Reshaping a nanobody against a Rhodopirellula transmembrane protein

The target is a transmembrane protein from the bacterium Rhodopirellula, and the sequence used here may be a single domain of it. The site is made mostly of loops, with a few stretches of strand and a little helix, and it mixes charged and hydrophobic side chains. All structures and outcomes here are computed predictions, untested by experiment.

The target sequence: MDSFSKTPRFVLKADGLPIGPDTVPSNRETETQVVFGFSSKEHYDAFQKVCSDPVTPYPLVKGYLQNQVEESGGRLQLVMLDADSPTQEVCPAATFQATLTSIEGSSDTVPVSHQLNFDGESLRYDVRRVEPRASAPASG

The starting nanobody: QVQLQESGGGLVQAGGSLRLSCAVSGISVRVATIYWYRQAPGKQRELVAIINIPSGKNYADSAKGRFTISRDNTKNTVYLQMDNLKPEDTAVYYCNARRGNTEYWGQGTQVTVSS

Residues are numbered sequentially along each chain, without an antibody numbering scheme. Every change is made to the nanobody, in its binding loops CDR1, CDR2 and CDR3. Each design is built on and compared with the current lead, meaning the best design so far.

What happens with valine 31 to methionine, tyrosine 59 to isoleucine and arginine 98 to lysine? Val31 in CDR1 rests against target Asp15, and Tyr59 in CDR2 grazes target Leu123. Arg98 in CDR3 lies against the target's Asp22 and forms a salt bridge with its Glu31, though close to the like charge of its Arg124. The trio is expected to hurt and is dropped. The nanobody can no longer be placed reliably, and no single change can be blamed.

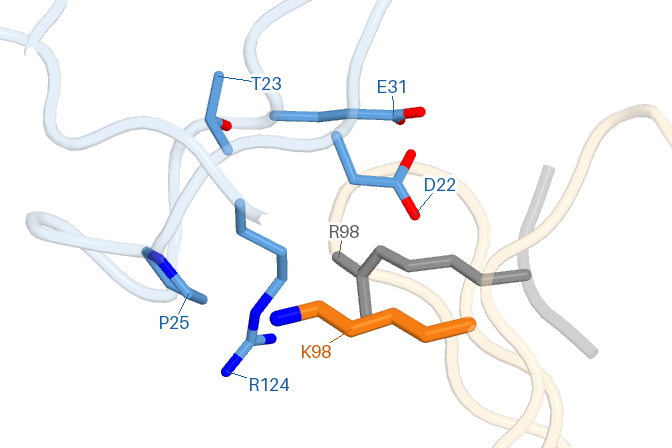
Arginine 98 to lysine, with the old side chain in gray, the new one in orange and target residues, including Asp22, Glu31 and Arg124, in blue. Only one of the repeated predictions is pictured each time, with dashes for its possible hydrogen bonds; the text counts only contacts that most of the models share.

How about arginine 30 to asparagine with serine 55 to glutamate? Arg30 in CDR1 makes a salt bridge with target Asp15 and a hydrogen bond to the backbone of target Pro54, while Ser55 in CDR2 brushes target Ser52. Predicted binding is weaker, and no dependable pose emerges. One plausible reason is that the binder loses a positive charge and gains a negative one near the target's Asp15 and Asp53.

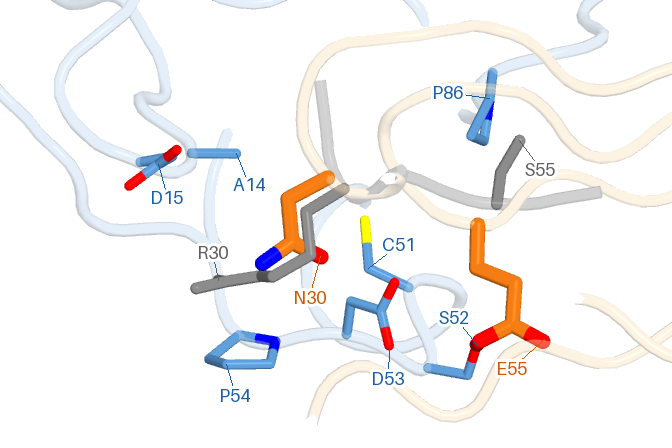
Arginine 30 to asparagine and serine 55 to glutamate, with target Asp15, Ser52, Asp53 and Pro54.

What do serine 28 to glutamine and tyrosine 35 to phenylalanine do? Both old CDR1 residues make hydrogen bonds, Ser28 to target Asp15 and Tyr35 to target Asp22 and Arg124. The calculation disfavors the pair, so the starting nanobody remains the current lead. The variant's placement is uncertain, but phenylalanine lacks tyrosine's bonding hydroxyl, and glutamine may be too long to stand in for serine.

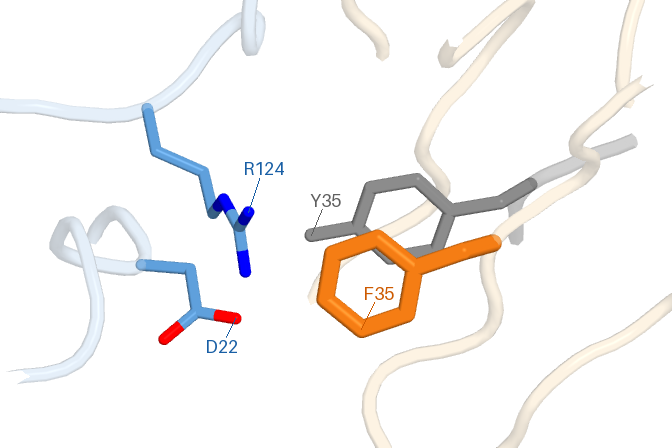
Tyrosine 35 to phenylalanine, with target Asp22 and Arg124.

Does glycine 100 to asparagine matter? This CDR3 glycine only just reaches target Glu31. The change is predicted to be beneficial, and the design becomes the current lead. Asn100 lightly touches target Thr32 and Gln33, and the binder's Val31 now meets target Leu17. Such faint contacts explain little, though the nanobody may settle a bit differently.

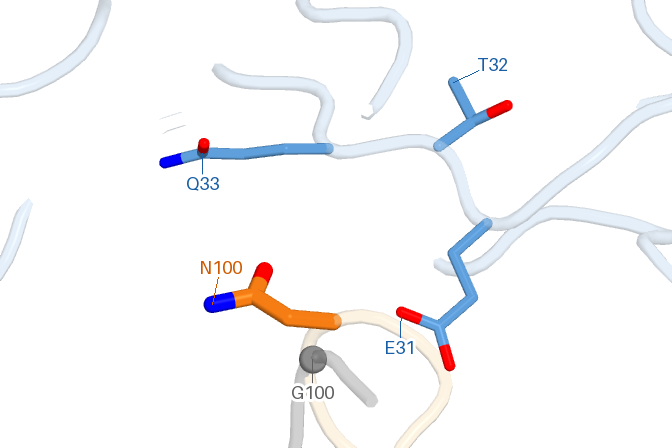
Glycine 100 to asparagine, with target Glu31, Thr32 and Gln33.

What of its neighbors, with arginine 99 to tyrosine and asparagine 101 to glycine? Arg99 skims target Leu17 and Pro18, and Asn101 leans on target Glu31. Predicted binding is stronger, and both changes are kept. Tyr99 sits against target Leu17, while Gly101 has little contact with the target. An aromatic ring on a hydrophobic patch is a reasonable explanation, although the glycine may contribute too. Elsewhere, binder Ile53 loses touch with target Ile19, and binder Asn73 loses its hydrogen bond to target Asp53.

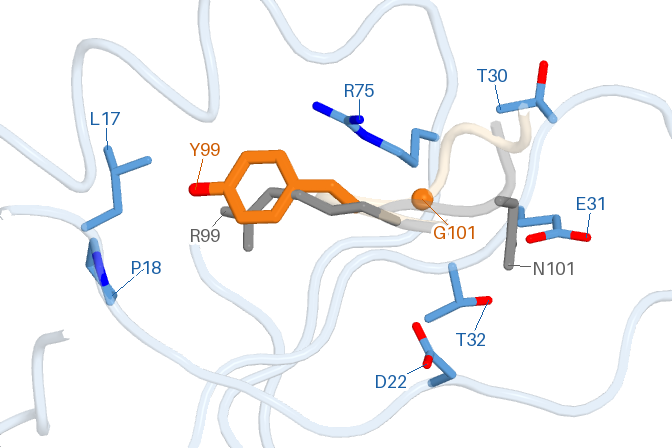
Arginine 99 to tyrosine and asparagine 101 to glycine, with target Leu17, Pro18, Glu31 and Thr32.

How does arginine 30 to phenylalanine fare? The arginine still holds target Asp15 and the backbone of target Pro54. This change is predicted to be deleterious and is set aside. Phe30 lies against target Ala14 and Asp53, but that packing apparently cannot repay the lost salt bridge and hydrogen bond.

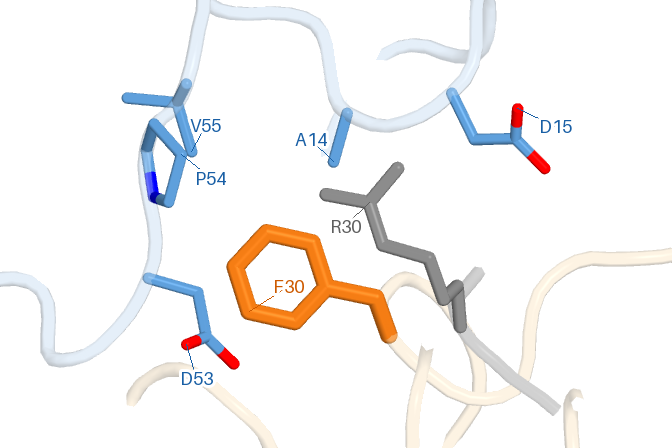
Arginine 30 to phenylalanine, with target Ala14, Asp15, Asp53 and Pro54.

What follows from serine 28 to isoleucine, valine 31 to histidine and proline 54 to histidine? Ser28 bonds to target Asp15, Val31 touches target Leu17, and the binder's Pro54, in CDR2, nestles among target Ile19, Phe36, Phe47 and Pro86. Predicted binding is far weaker, and the current lead stands. With no trustworthy pose, the reason is a guess: the design removes a bonding hydroxyl and pushes bulky, fairly polar rings onto hydrophobic surfaces.

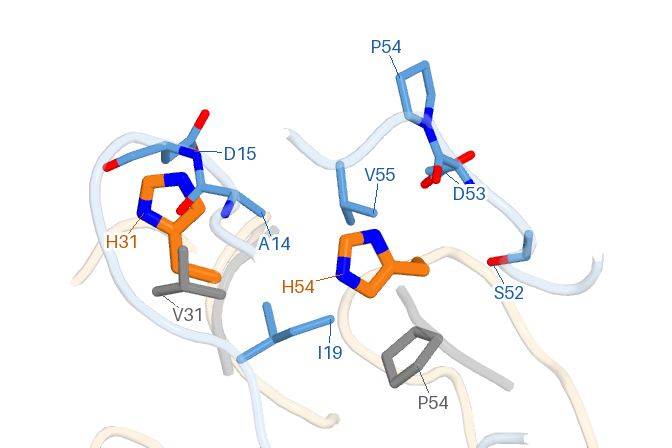
Valine 31 to histidine and proline 54 to histidine, laid onto the earlier design's pose, with target Ala14, Asp15, Ile19 and Ser52.

What does tyrosine 99 to phenylalanine do? The tyrosine rests on target Leu17, and the change removes only its hydroxyl. It is expected to hurt, so tyrosine stays. Phe99 keeps the same contact, while a backbone hydrogen bond to target Ser52 shifts from binder Ile53 to binder Pro54. The hydroxyl seems useful, but these contacts do not show why.

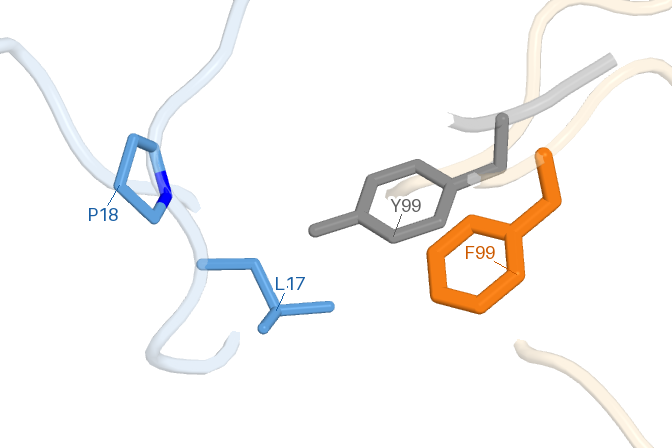
Tyrosine 99 to phenylalanine, with target Leu17 and Pro18.

And glycine 56 to isoleucine? This CDR2 glycine bonds through its backbone to target Ser52. The design is disfavored by the calculation. Ile56 reaches target Pro86, Thr87 and Leu123, but the backbone bond goes. Among other shifts, binder Thr33 loses its hydrogen bond to target Asp22 and binder Pro54 leaves target Phe36, so the added bulk may cost more than it brings.

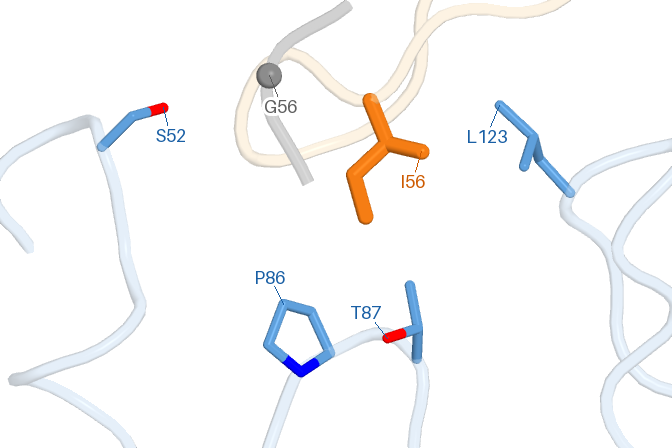
Glycine 56 to isoleucine, with target Ser52, Pro86, Thr87 and Leu123.

How does the site take threonine 33 to arginine? Thr33 in CDR1 touches target Asp22 and hydrogen bonds to it. Predicted binding weakens, leaving the current lead in place. Arg33 lies along target Pro21 and Asp22 and bonds to the backbone of target Gly20, but forms no salt bridge. It is probably too long to pair with an aspartate so close by.

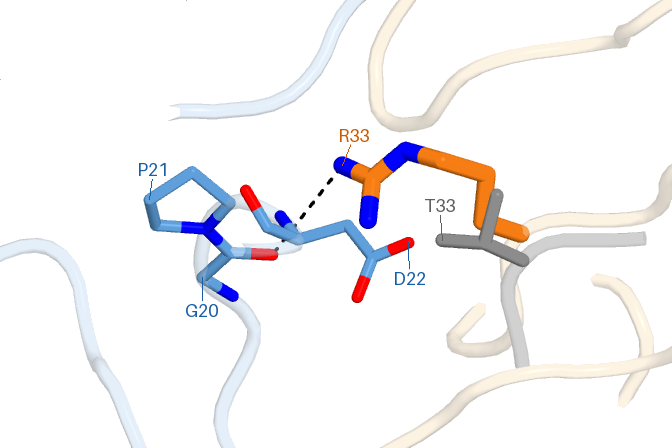
Threonine 33 to arginine, with target Gly20, Pro21 and Asp22.

What about combining threonine 33 to asparagine, glycine 56 to valine and asparagine 100 to leucine? Thr33 bonds to target Asp22 and Gly56 to target Ser52, while Asn100 now rests on target Gln33 and makes a backbone bond to target Arg75. The combination is expected to help and becomes the current lead. Asn33 preserves the bond to target Asp22, Val56 meets target Thr87 and Leu123, and Leu100 covers target Gln33 and Val35. Binder Val31 and Ile53 also gain contact with target Ile19, though some other contacts are lost. Adding hydrophobic packing while keeping the aspartate bonded may be the reason, but the credit cannot be divided.

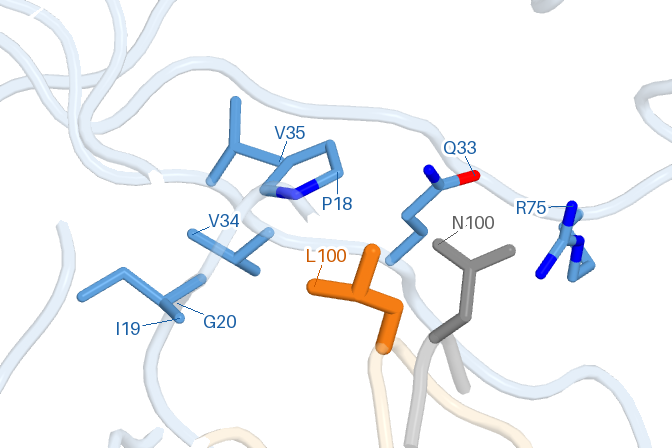
Asparagine 100 to leucine, with target Pro18, Ile19, Gln33, Val35 and Arg75.

Where do valine 31 to proline and asparagine 33 to glutamate take the design? Val31 now sits among target Ala14, Leu17 and Ile19, and Asn33 bonds to target Asp22. The pair is predicted to be strongly deleterious and is discarded. The complex has no settled arrangement to inspect, but proline could distort CDR1, and glutamate would likely repel the aspartate.

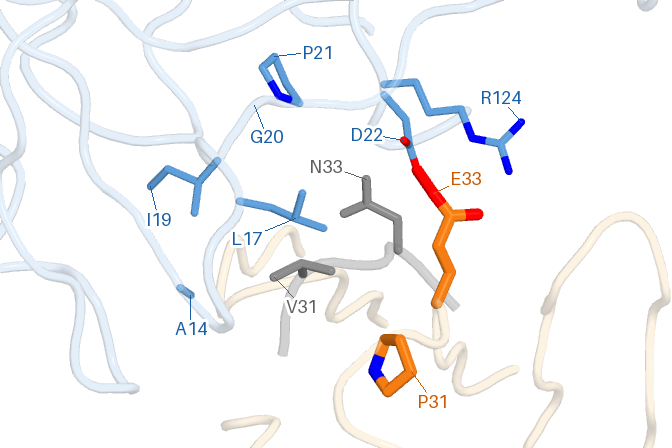
Valine 31 to proline and asparagine 33 to glutamate, with target Ala14, Leu17, Ile19 and Asp22.

What comes of arginine 30 to tyrosine with isoleucine 53 to leucine? Arg30 pairs with target Asp15, and Ile53 in CDR2 touches target Ile19. The calculation prefers the current lead. Leu53 keeps its contact, but Tyr30 rests only on target Ala14, and binder Val56 slips from target Leu123 toward target Pro86. The missing salt bridge is the likeliest cause, as with phenylalanine at position 30.

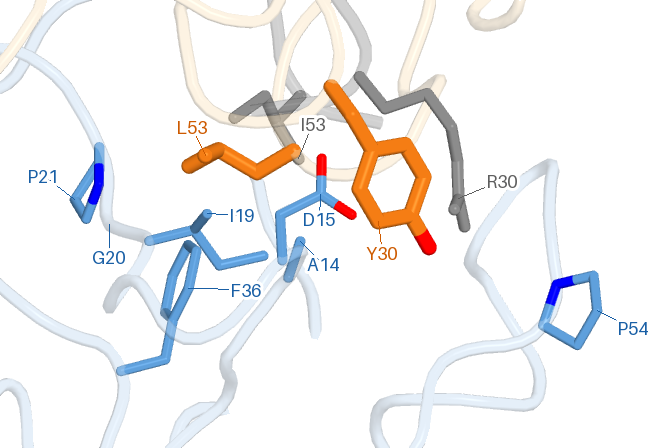
Arginine 30 to tyrosine and isoleucine 53 to leucine, with target Ala14, Asp15, Ile19 and Pro54.

How do isoleucine 53 to valine and proline 54 to leucine fare? Ile53 touches target Ile19, while the binder's Pro54 now lies against target Cys51 and Pro86, its backbone bonded to target Ser52. Predicted binding is far stronger, and both changes carry forward. Val53 still touches target Ile19, and Leu54 keeps the backbone bond while reaching target Phe36, Phe47 and Pro86. Binder Asn33 adds a bond to the backbone of target Gly20, and binder Leu100 spreads onto target Pro18 and Ile19. Leucine probably fills the aromatic pocket better than proline, though its smaller neighbor may help it fit.

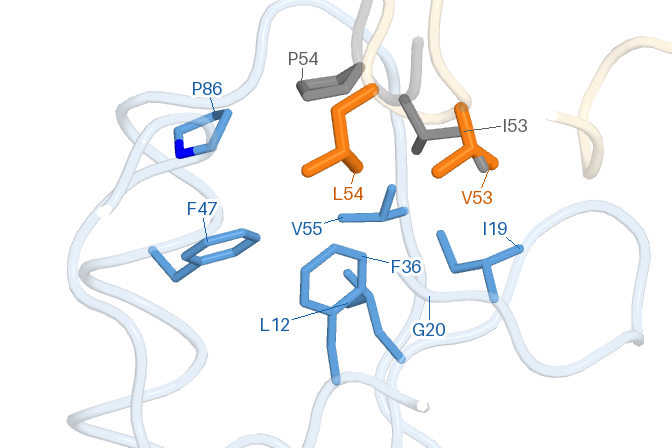
Isoleucine 53 to valine and proline 54 to leucine, with target Ile19, Phe36, Phe47 and Pro86.

What is the effect of valine 31 to threonine? The valine contacts target Ala14, Leu17 and Ile19. The change is predicted to be roughly neutral and is not adopted. Thr31 touches the same residues, presumably because it shares valine's small, branched shape, although framework Tyr37 loses a hydrogen bond to target Arg124.

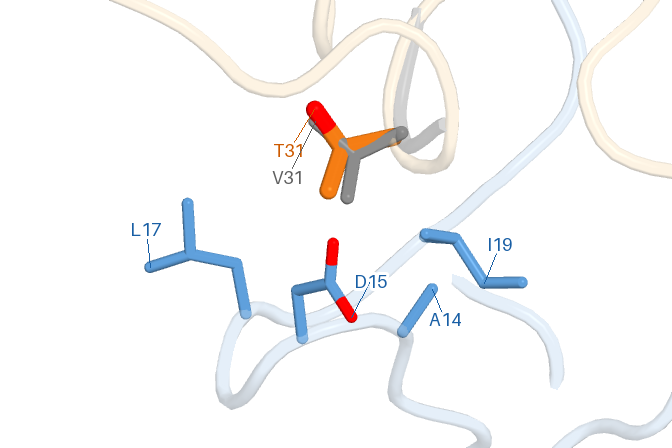
Valine 31 to threonine, with target Ala14, Leu17 and Ile19.

What about alanine 32 to leucine? This CDR1 alanine has no consistent contact with the target. The calculation favors the change, and it joins the current lead. Leu32 has no consistent contact either, so the interface does not explain the gain. An effect on the loop's own shape is one possibility.

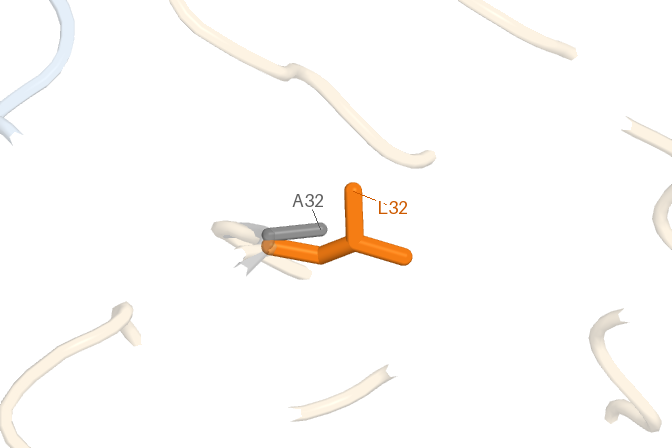
Alanine 32 to leucine, with no target residue close enough to be drawn.

How does serine 55 to proline play out? Ser55 now hydrogen bonds to target Asp53. The change is expected to hurt, and serine is retained. Pro55 merely rests against the aspartate. Losing the hydroxyl or stiffening the loop may outweigh gains elsewhere, which include a bond from binder Asn73 to that same aspartate.

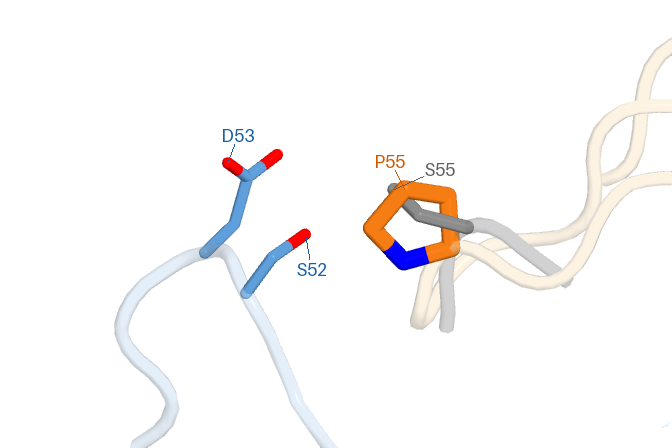
Serine 55 to proline, with target Ser52 and Asp53.

What happens with serine 55 to lysine and valine 56 to proline? Ser55 bonds to target Asp53, and Val56 lies against target Thr87 and Leu123. Predicted binding is weaker, so neither is kept. Lys55 forms a salt bridge with target Asp53, but Pro56 touches only target Thr87, and binder Tyr35 loses its packing against target Asp22. Binder Asn52 picks up target Leu123, which suggests that CDR2 rearranges at a cost the new charge pair does not cover.

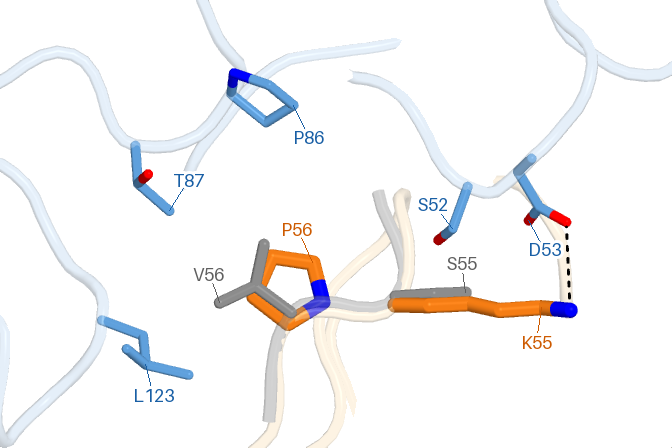
Serine 55 to lysine and valine 56 to proline, with target Asp53, Thr87 and Leu123.

The best design overall is the one that introduces Leu32, and its predicted binding is far stronger than the starting nanobody's, with a confidently modelled interface. It also carries Asn33, Val53, Leu54, Val56, Tyr99, Leu100 and Gly101.

Its sequence: QVQLQESGGGLVQAGGSLRLSCAVSGISVRVLNIYWYRQAPGKQRELVAIINVLSVKNYADSAKGRFTISRDNTKNTVYLQMDNLKPEDTAVYYCNARYLGTEYWGQGTQVTVSS

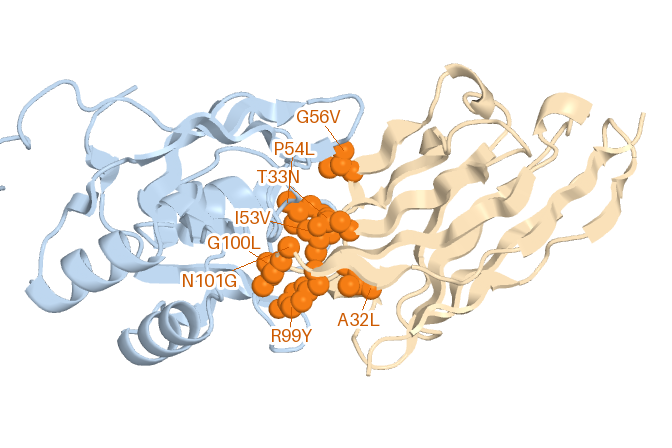
The whole final complex, with the target in pale blue, the binder in pale orange and side chains that differ from the start as orange spheres.

Against this target, the predictions favor hydrophobic side chains of suitable size set among polar anchors. The hydrophobic part is leucine at binder position 54, next to valine at 53, reaching target Phe36, Phe47 and Pro86. With it go a small branched residue at 31 against target Ala14, Leu17 and Ile19, and leucine at 100 over target Ile19 and Val35. Tyrosine is preferred to phenylalanine at 99, perhaps because it can bond to the backbone of target Pro18, as it does in the final model. Leucine is favored at 32 without steady target contact, while valine at 56 is supported only in combination.

For anchors, the predictions favor the binder's Arg30 paired with target Asp15, a short, neutral hydrogen bonding residue at 33 for target Asp22, and serine at 55 for target Asp53. The binder's Ser28, Tyr35 and Arg98 also hold charged target residues and look worth keeping, though none is changed alone. Binder Arg71, paired with target Asp53, and binder Ile50 and Asn58, against target Leu123, support the modelled interface but are never varied. The calculation disfavors trading Arg30 for an aromatic ring, arginine at 33, proline at 55 and isoleucine at 56. Its largest losses come from combinations that put histidine at 31 and 54, or proline at 31 with an acid at 33.